# Shaping a helical minibinder against calmodulin

The target is calmodulin from Macrostomum lignano: MKINQNLMDALKISDEELEELKEAFAIFDQDKSGFIEPQELRHILQVLGQNPTKAEIDSIIAEADVIVIDGKIDFNEFARIMKSNYKFKSASEMDNELMSAFQVFDRDSNGYISRQELEFVLTSIGERLTSEEVDEMFRFADTNEDGRISYKEFVVLFNHSFKGSFA

The starting binder has 69 residues: SRAREFREQLERYAEEAKREPSRDPLVKLMFMAAQIYKAIMEAGEPDEELEELFAEAQRALRRLLRALQ

A model of the two together, with the target as the first chain:
Amino acid sequence: MKINQNLMDALKISDEELEELKEAFAIFDQDKSGFIEPQELRHILQVLGQNPTKAEIDSIIAEADVIVIDGKIDFNEFARIMKSNYKFKSASEMDNELMSAFQVFDRDSNGYISRQELEFVLTSIGERLTSEEVDEMFRFADTNEDGRISYKEFVVLFNHSFKGSFA
Amino acid sequence: SRAREFREQLERYAEEAKREPSRDPLVKLMFMAAQIYKAIMEAGEPDEELEELFAEAQRALRRLLRALQ
Repeated sequence: MKINQNLMDALKISDEELEELKEAFAIFDQDKSGFIEPQELRHILQVLGQNPTKAEIDSIIAEADVIVIDGKIDFNEFARIMKSNYKFKSASEMDNELMSAFQVFDRDSNGYISRQELEFVLTSIGERLTSEEVDEMFRFADTNEDGRISYKEFVVLFNHSFKGSFA
Repeated sequence: SRAREFREQLERYAEEAKREPSRDPLVKLMFMAAQIYKAIMEAGEPDEELEELFAEAQRALRRLLRALQ
């Protein structure tokens, strides 16, 4: 696998992102040719814990098909597609976004989301939800049925769904 | 743009919610709503696009809740 470091720097790919991309590519480059087929991008995104729409997958594969060499792409082309076309995020970056979202709901900074805090956010502006709708949201999100949601549970659930790495 | 990124993410999670109504897309849509609300509060001036995106997130949550019952 030949890596163009000047390209990685230009794409603003962090060392963490680079290692994640290298590991995912290697899973599908089993013959160590340095190339993968564009169709593998769907599975690579799953390994990276991403949740693309069908439209995003189709767009990424279409971009890869434009740049293929003998029907395949190398790591540098893969990295460009992931960062520029898909806007790939590292596991630590996703964890920070999860925490930021929870802080909006946890106005008292007590590590839990209560109905009152959730209702405040969702009913204050826009197409405001009813109290019944907020109650139903809370019931489905409250996995331990204590009338609150700890954001540690929420973060674990979210990362599991994305298959994101967090060591 | 920030609004463009939110729109792309919201479309992603809303489509997941239609495909497989479950707790996972509910959690993701709650995140989207929270992130958009925070962006509205931080903008310092009214932002019609962010406000429309927040309303769209609320609509997606409502649709998913009905599918889950």

The binder's second helix lies along a largely hydrophobic target surface that includes Phe105, Val121, Met137, Phe140 and Phe158. Its third helix meets the target loop around Glu127, and its first reaches toward target Asn51.

All structures and binding outcomes here are predictions, with no experiment behind them. Each variant is compared with the template, the best design so far. Substitutions always refer to the binder, and residues numbered above 69 belong to the target.

## The first helix and the edges of the site

Problem: What does R12E+D24N+K28L do to predicted binding?

Solution: It leaves it about unchanged. Binder Glu12 loses arginine's links to target Asn51 and Glu56, and Asn24 loses the hydrogen bond to Ser161. Binder Leu28 keeps contact with Phe158 and adds Phe162, which may offset those losses. The template stays.

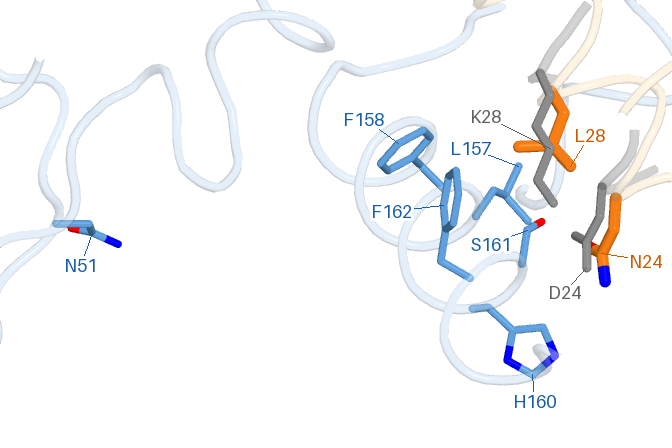
K28L and D24N near target Phe158, Ser161 and Phe162, with old side chains gray, new ones orange and target residues blue. Only one of the repeated predictions is pictured each time, with dashes for its possible hydrogen bonds; the description keeps to bonds found in a majority of the models.

Problem: In which direction does Y37F+Q58R push predicted binding?

Solution: Downward. Binder Phe37 touches more of the target than tyrosine does. Binder Arg58 retains glutamine's hydrogen bonds to the backbone of Leu122, Ile125 and Glu127, but no longer nestles against Gly126, Glu127 and Leu129. That poorer fit may be the cost, though neither substitution is tested alone.

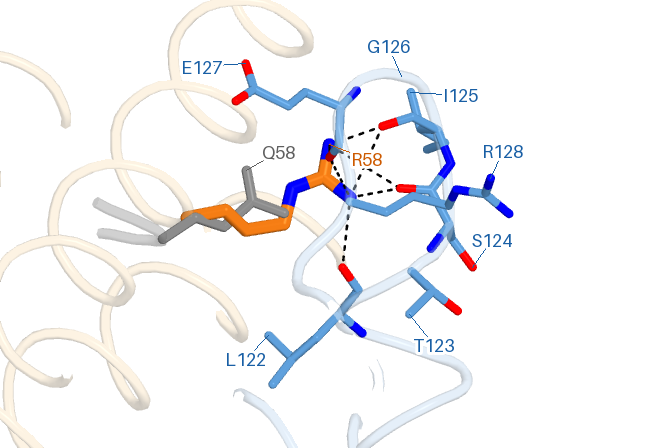
Q58R beside target Leu122, Ile125 and Glu127.

Problem: Is binding predicted to be tighter or looser after Y13R?

Solution: Neither, really. Binder Tyr13 only grazes Phe158 and Phe162, while arginine forms a salt bridge with Asp95. Exposed charge pairs compete with water, which may explain the lack of gain.

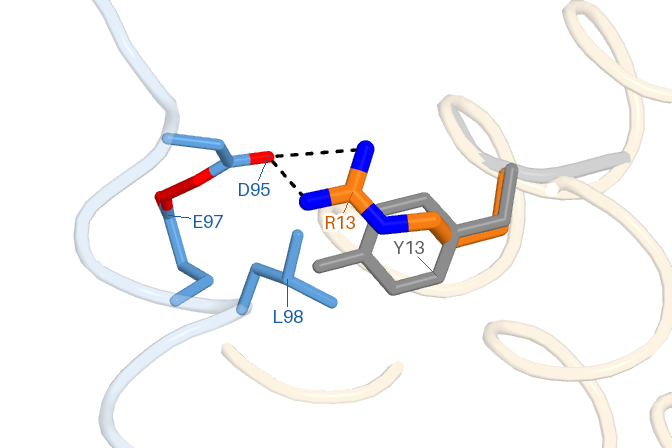
Y13R near target Asp95, with the old binder overlaid on the new pose.

Problem: How does Y13T+Q58M affect modelled binding?

Solution: It impairs it. Binder Thr13 makes no lasting contact, though tyrosine offers little to lose. Binder Met58 rests against Leu122 but lacks the amide that bonds to the target's loop backbone, making it the likelier culprit.

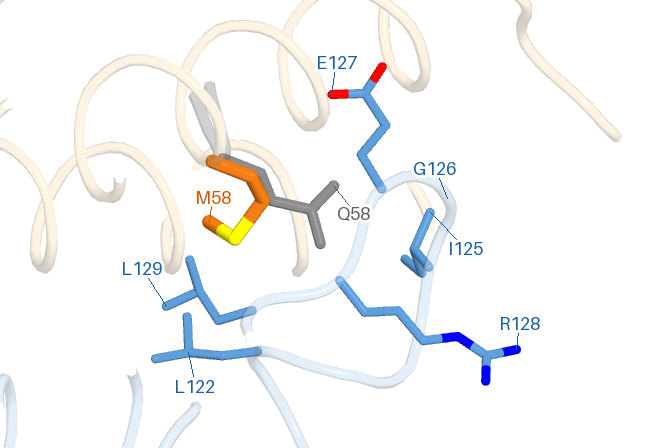
Q58M beside target Leu122 and the loop around Glu127.

Problem: Which way does Y13A move predicted binding?

Solution: Nowhere much. Alanine gives up the faint touch on Phe158 and Phe162, suggesting that the binder's Tyr13 ring contributes little. The starting design remains the template.

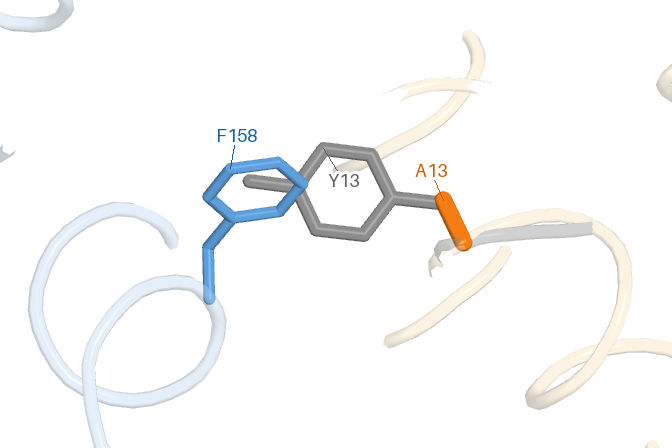
Y13A near target Phe158, with the old binder overlaid on the new pose.

## The central helix and the Glu127 loop

Problem: Should we expect tighter or looser binding after Q9R+D24Y+Y37H?

Solution: Tighter, in the prediction. Binder Arg9 gains a salt bridge with Glu97, despite approaching the like-charged Lys89. Binder Tyr24 trades a hydrogen bond to Ser161 for a ring lying against Leu157 and His160. Binder His37 keeps contact with Val121 and Ile125 and adds a hydrogen bond to Ser124. The credit cannot be divided, and all three enter the template.

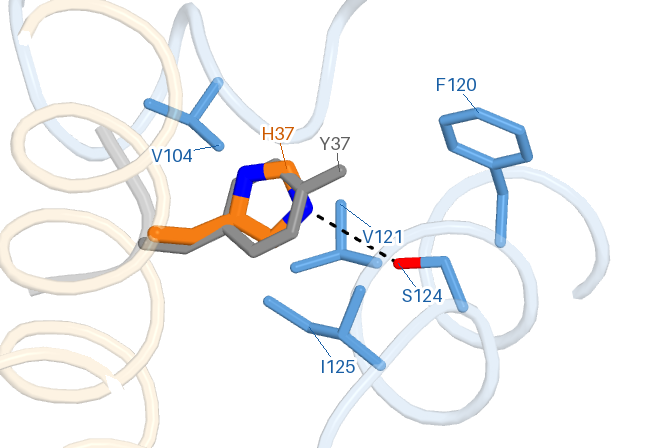
Y37H among target Val121, Ser124 and Ile125.

Problem: What does R12H+A34F do to computed binding?

Solution: It weakens it. Binder His12 loses arginine's contact with target Thr53 and salt bridge with target Glu56. Binder Ala34 fits against Ala101, Val104 and Phe105, whereas phenylalanine reaches Phe105, Leu118 and Val121. The large ring may shift the binder, since its Arg9 also leaves Glu97, but either substitution could be responsible.

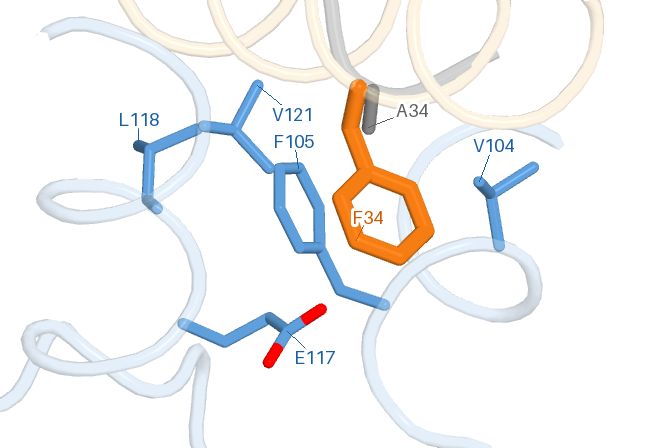
A34F near target Phe105, Leu118 and Val121, with the old binder overlaid on the new pose.

Problem: In which direction does Q58S push predicted binding?

Solution: Downward. Serine still bonds to the backbone of Glu127, but loses the bonds to Leu122 and Ile125 and the close fit along the loop. This lone substitution suggests that polarity is not enough at binder position 58: glutamine's reach and shape matter too.

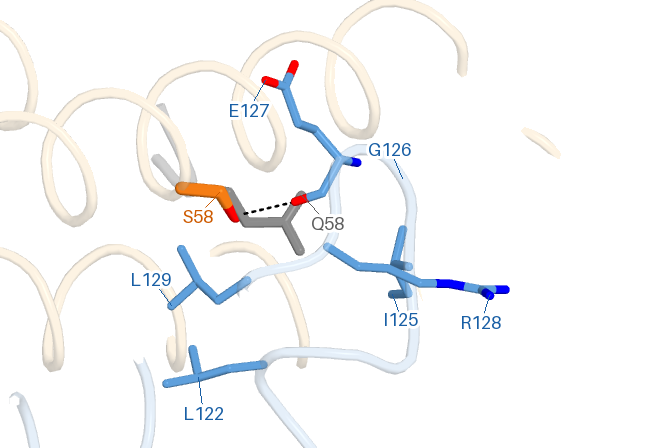
Q58S beside target Leu122, Ile125 and Glu127.

Problem: Is modelled binding tighter or looser after Q58W+R62K?

Solution: Much looser. Binder Trp58 leans on Leu122 and Glu127 without glutamine's backbone hydrogen bonds. Binder Lys62 forms salt bridges with Glu127 and Glu133 but drops arginine's bond to the backbone of Arg128. Together they apparently loosen the hold on this loop beyond what charge pairing can repair.

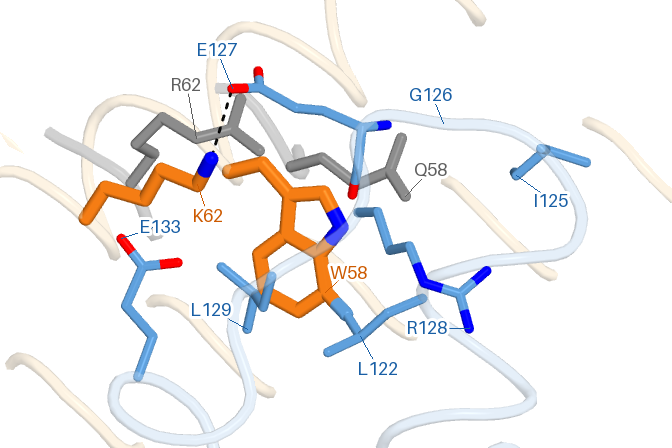
Q58W and R62K near target Leu122, Glu127, Arg128 and Glu133.

Problem: How does L26M affect predicted binding?

Solution: It leaves it about the same. Methionine covers Met137 and Phe140 just as leucine does, so this patch seems to accept either hydrophobic side chain. The template keeps Leu26.

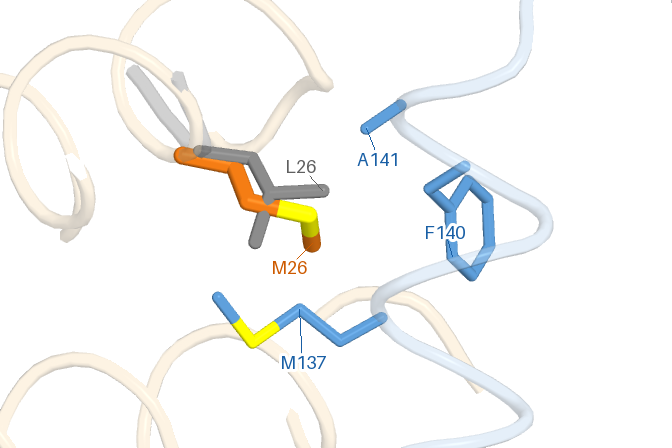
L26M against target Met137 and Phe140.

## Around target Phe158 and Asn51

Problem: Which way does K28R move computed binding?

Solution: Upward. Arginine keeps lysine's contact with Phe158 and adds hydrogen bonds to the backbone of Phe158 and His160. Since the charge is unchanged, the gain probably comes from the guanidinium group, which can bridge neighboring backbone oxygens. Arg28 joins the template.

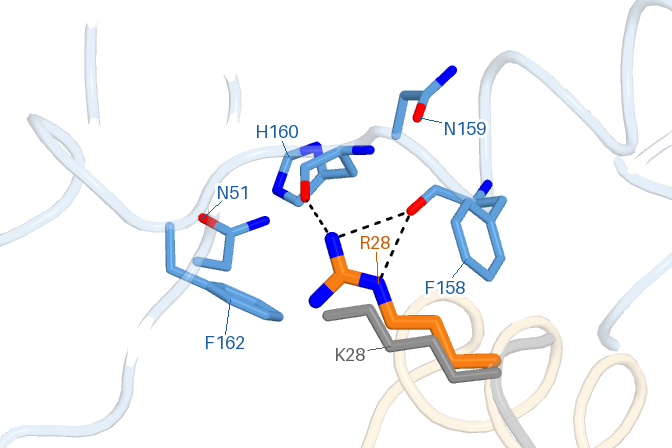
K28R beside target Phe158 and His160.

Problem: Is binding predicted to be tighter or looser after F31V+A55L?

Solution: Looser. Binder Val31 keeps Ala101 and Phe158 and touches Phe154, but cannot match the ring's reach to Glu97 and Leu98. Binder Leu55 adds Gly126 to alanine's contact with Glu127. An underfilled hydrophobic pocket is a plausible cause, though the pair is not separated.

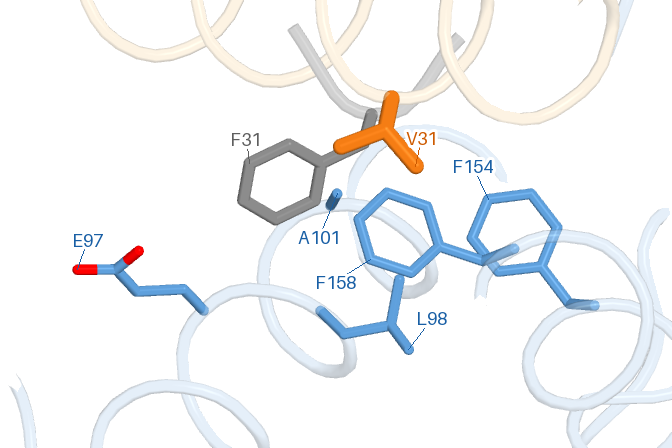
F31V among target Leu98, Ala101, Phe154 and Phe158.

Problem: What does R12V+Y13R do to predicted binding?

Solution: It enhances it. Binder Val12 exchanges a salt bridge with target Glu56 for nonpolar contact with target Thr53, Lys54 and Ile57. Binder Arg13, replacing a scarcely engaged tyrosine, hydrogen-bonds to target Asn51 and the backbone of target Gln50. Binder Arg9 also moves from Glu97 to target Asn51 and Thr53.

Y13R alone makes no clear difference in the starting design, so its value may depend on its neighbors, or valine may supply the gain. Both enter the template.

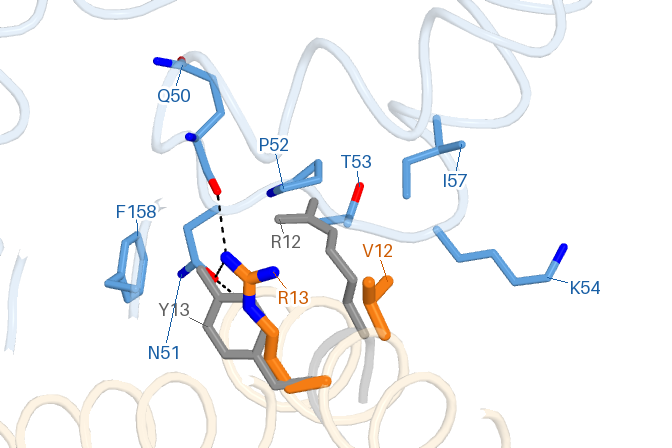
R12V and Y13R along target Gln50, Asn51, Thr53, Lys54 and Ile57.

Problem: In which direction does R13H push modelled binding?

Solution: It stays about level. Histidine keeps the hydrogen bond to target Asn51 while losing the one to target Gln50. Neither that extra bond nor arginine's charge seems essential, though the template retains Arg13.

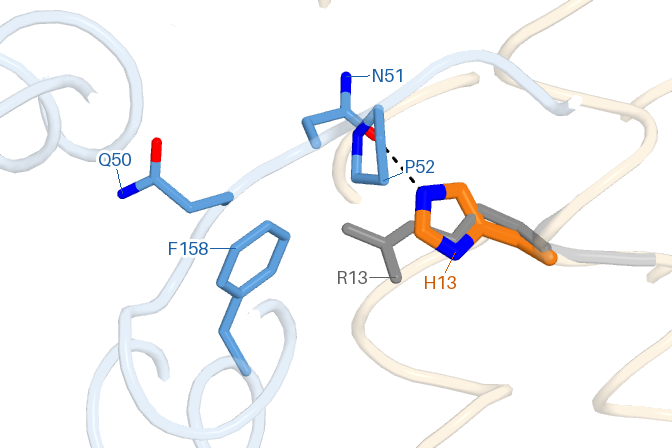
R13H beside target Gln50 and Asn51.

## The third helix and the flanks of the core

Problem: Is computed binding tighter or looser after Y24N+R62N+L65F?

Solution: Far looser, and the binder cannot be placed reliably, so its new contacts are unknown. In the template, Tyr24 lies against Leu157 and His160, Arg62 holds Arg128 and Glu133, and Leu65 meets Glu133, Glu136 and Met137. The asparagines may be too short, or the phenylalanine too bulky.

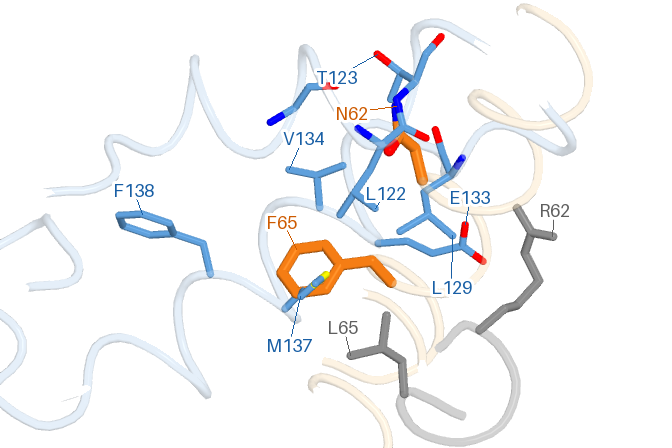
R62N and L65F near target Leu129, Glu133 and Met137, with the variant overlaid on the earlier design's pose.

Problem: How does F54I affect predicted binding?

Solution: It impairs it. Binder Phe54 covers Val121 and Ile125, whereas isoleucine only brushes Ile125 and Gly126. Both side chains are hydrophobic, so the ring's reach and broad face probably make the difference.

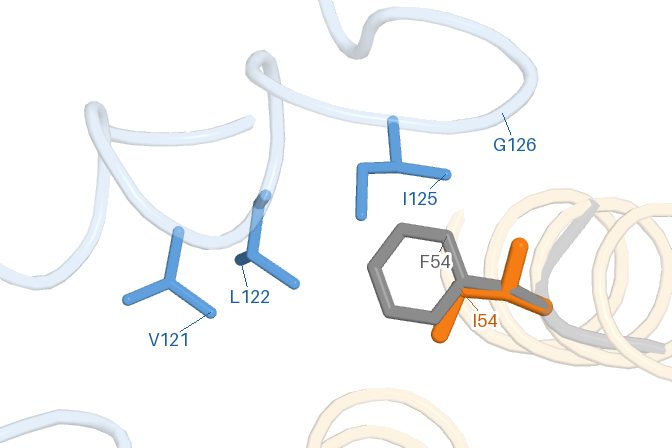
F54I near target Val121, Ile125 and Gly126.

Problem: Which way does M32Y move predicted binding?

Solution: Downward. Binder Met32 hardly meets target Asn51, while tyrosine hydrogen-bonds to it. However, binder Val12 loses target Thr53 and Lys54, and binder Phe31 loses target Asn51. The bulky ring may gain its bond by disturbing the neighboring fit.

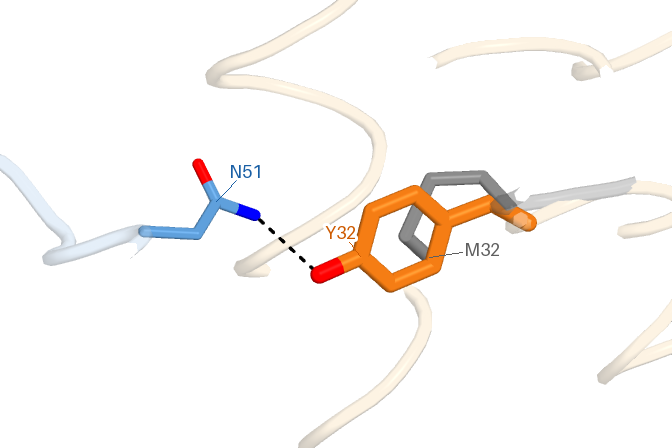
M32Y beside target Asn51.

Problem: Is modelled binding tighter or looser after E16N+Q35L?

Solution: Looser. The binder's shorter Asn16 loses glutamate's hydrogen bond to target Gln46. Binder Leu35 settles against Ala101, where glutamine only skims target Asn51 and Glu97. Binder Val12 also slips from target Lys54, so a weaker hold by the first helix may outweigh the new contact.

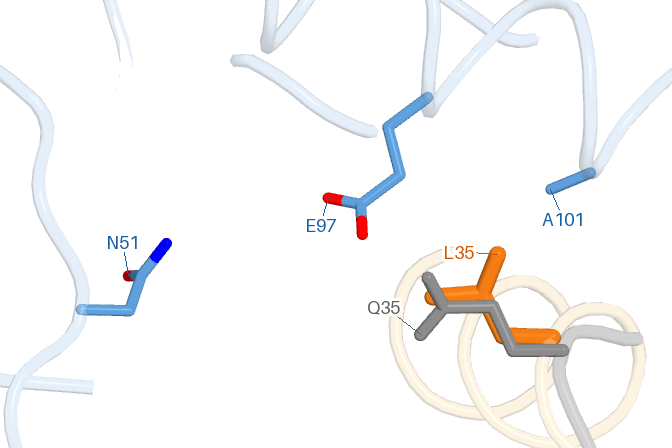
Q35L near target Asn51, Glu97 and Ala101.

Problem: What does R59L+L68S do to predicted binding?

Solution: It leaves it about unchanged. Binder Leu59 still touches Glu127 without arginine's salt bridge, and Ser68 still meets Phe140, now joined by binder Leu64 and Leu65. These positions appear forgiving, and the template stays.

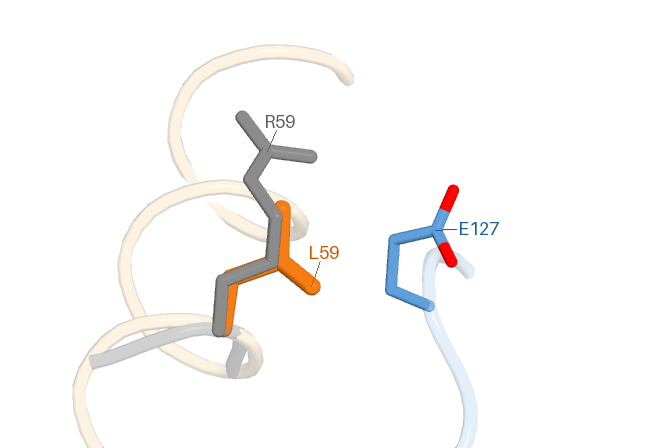
R59L beside target Glu127.

## The resulting design

The best design carries Q9R+R12V+Y13R+D24Y+K28R+Y37H. It is predicted to bind far better than the start, with a confidently modelled interface.

Its sequence is: SRAREFRERLEVRAEEAKREPSRYPLVRLMFMAAQIHKAIMEAGEPDEELEELFAEAQRALRRLLRALQ

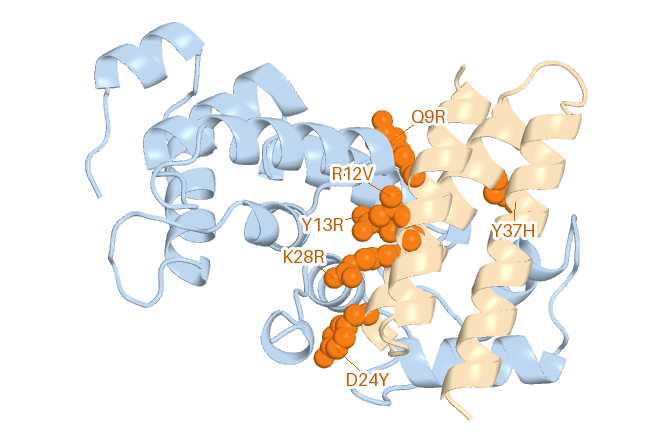
The whole final complex, with the target pale blue, the binder pale orange and side chains that differ from the start as orange spheres.

## What this target wants from a binder

The predictions favor a hydrophobic core, formed by binder Leu26, Val27, Met30, Phe31, Ala34, Phe54, Leu61 and Leu65. The binder's Phe54 ring suits the Val121 and Ile125 patch better than isoleucine does. Evidence from paired substitutions also leans toward keeping position 31 large and 34 small.

Around that core, they favor polar side chains that reach the target's backbone: binder Gln58 at the Glu127 loop, Arg28 at Phe158 and His160, and probably Arg62 at Arg128. On the first helix, they favor Val12 against target Thr53 and Ile57, together with arginine or histidine at 13 for target Asn51. Binder Arg9, Tyr24 and His37 are supported only as a group.

Binder positions 26, 59 and 68 tolerate the changes tried. The predictions argue against replacing Gln58, shrinking Phe54 or putting tyrosine at 32, and against counting on a new salt bridge or hydrogen bond without checking what it displaces.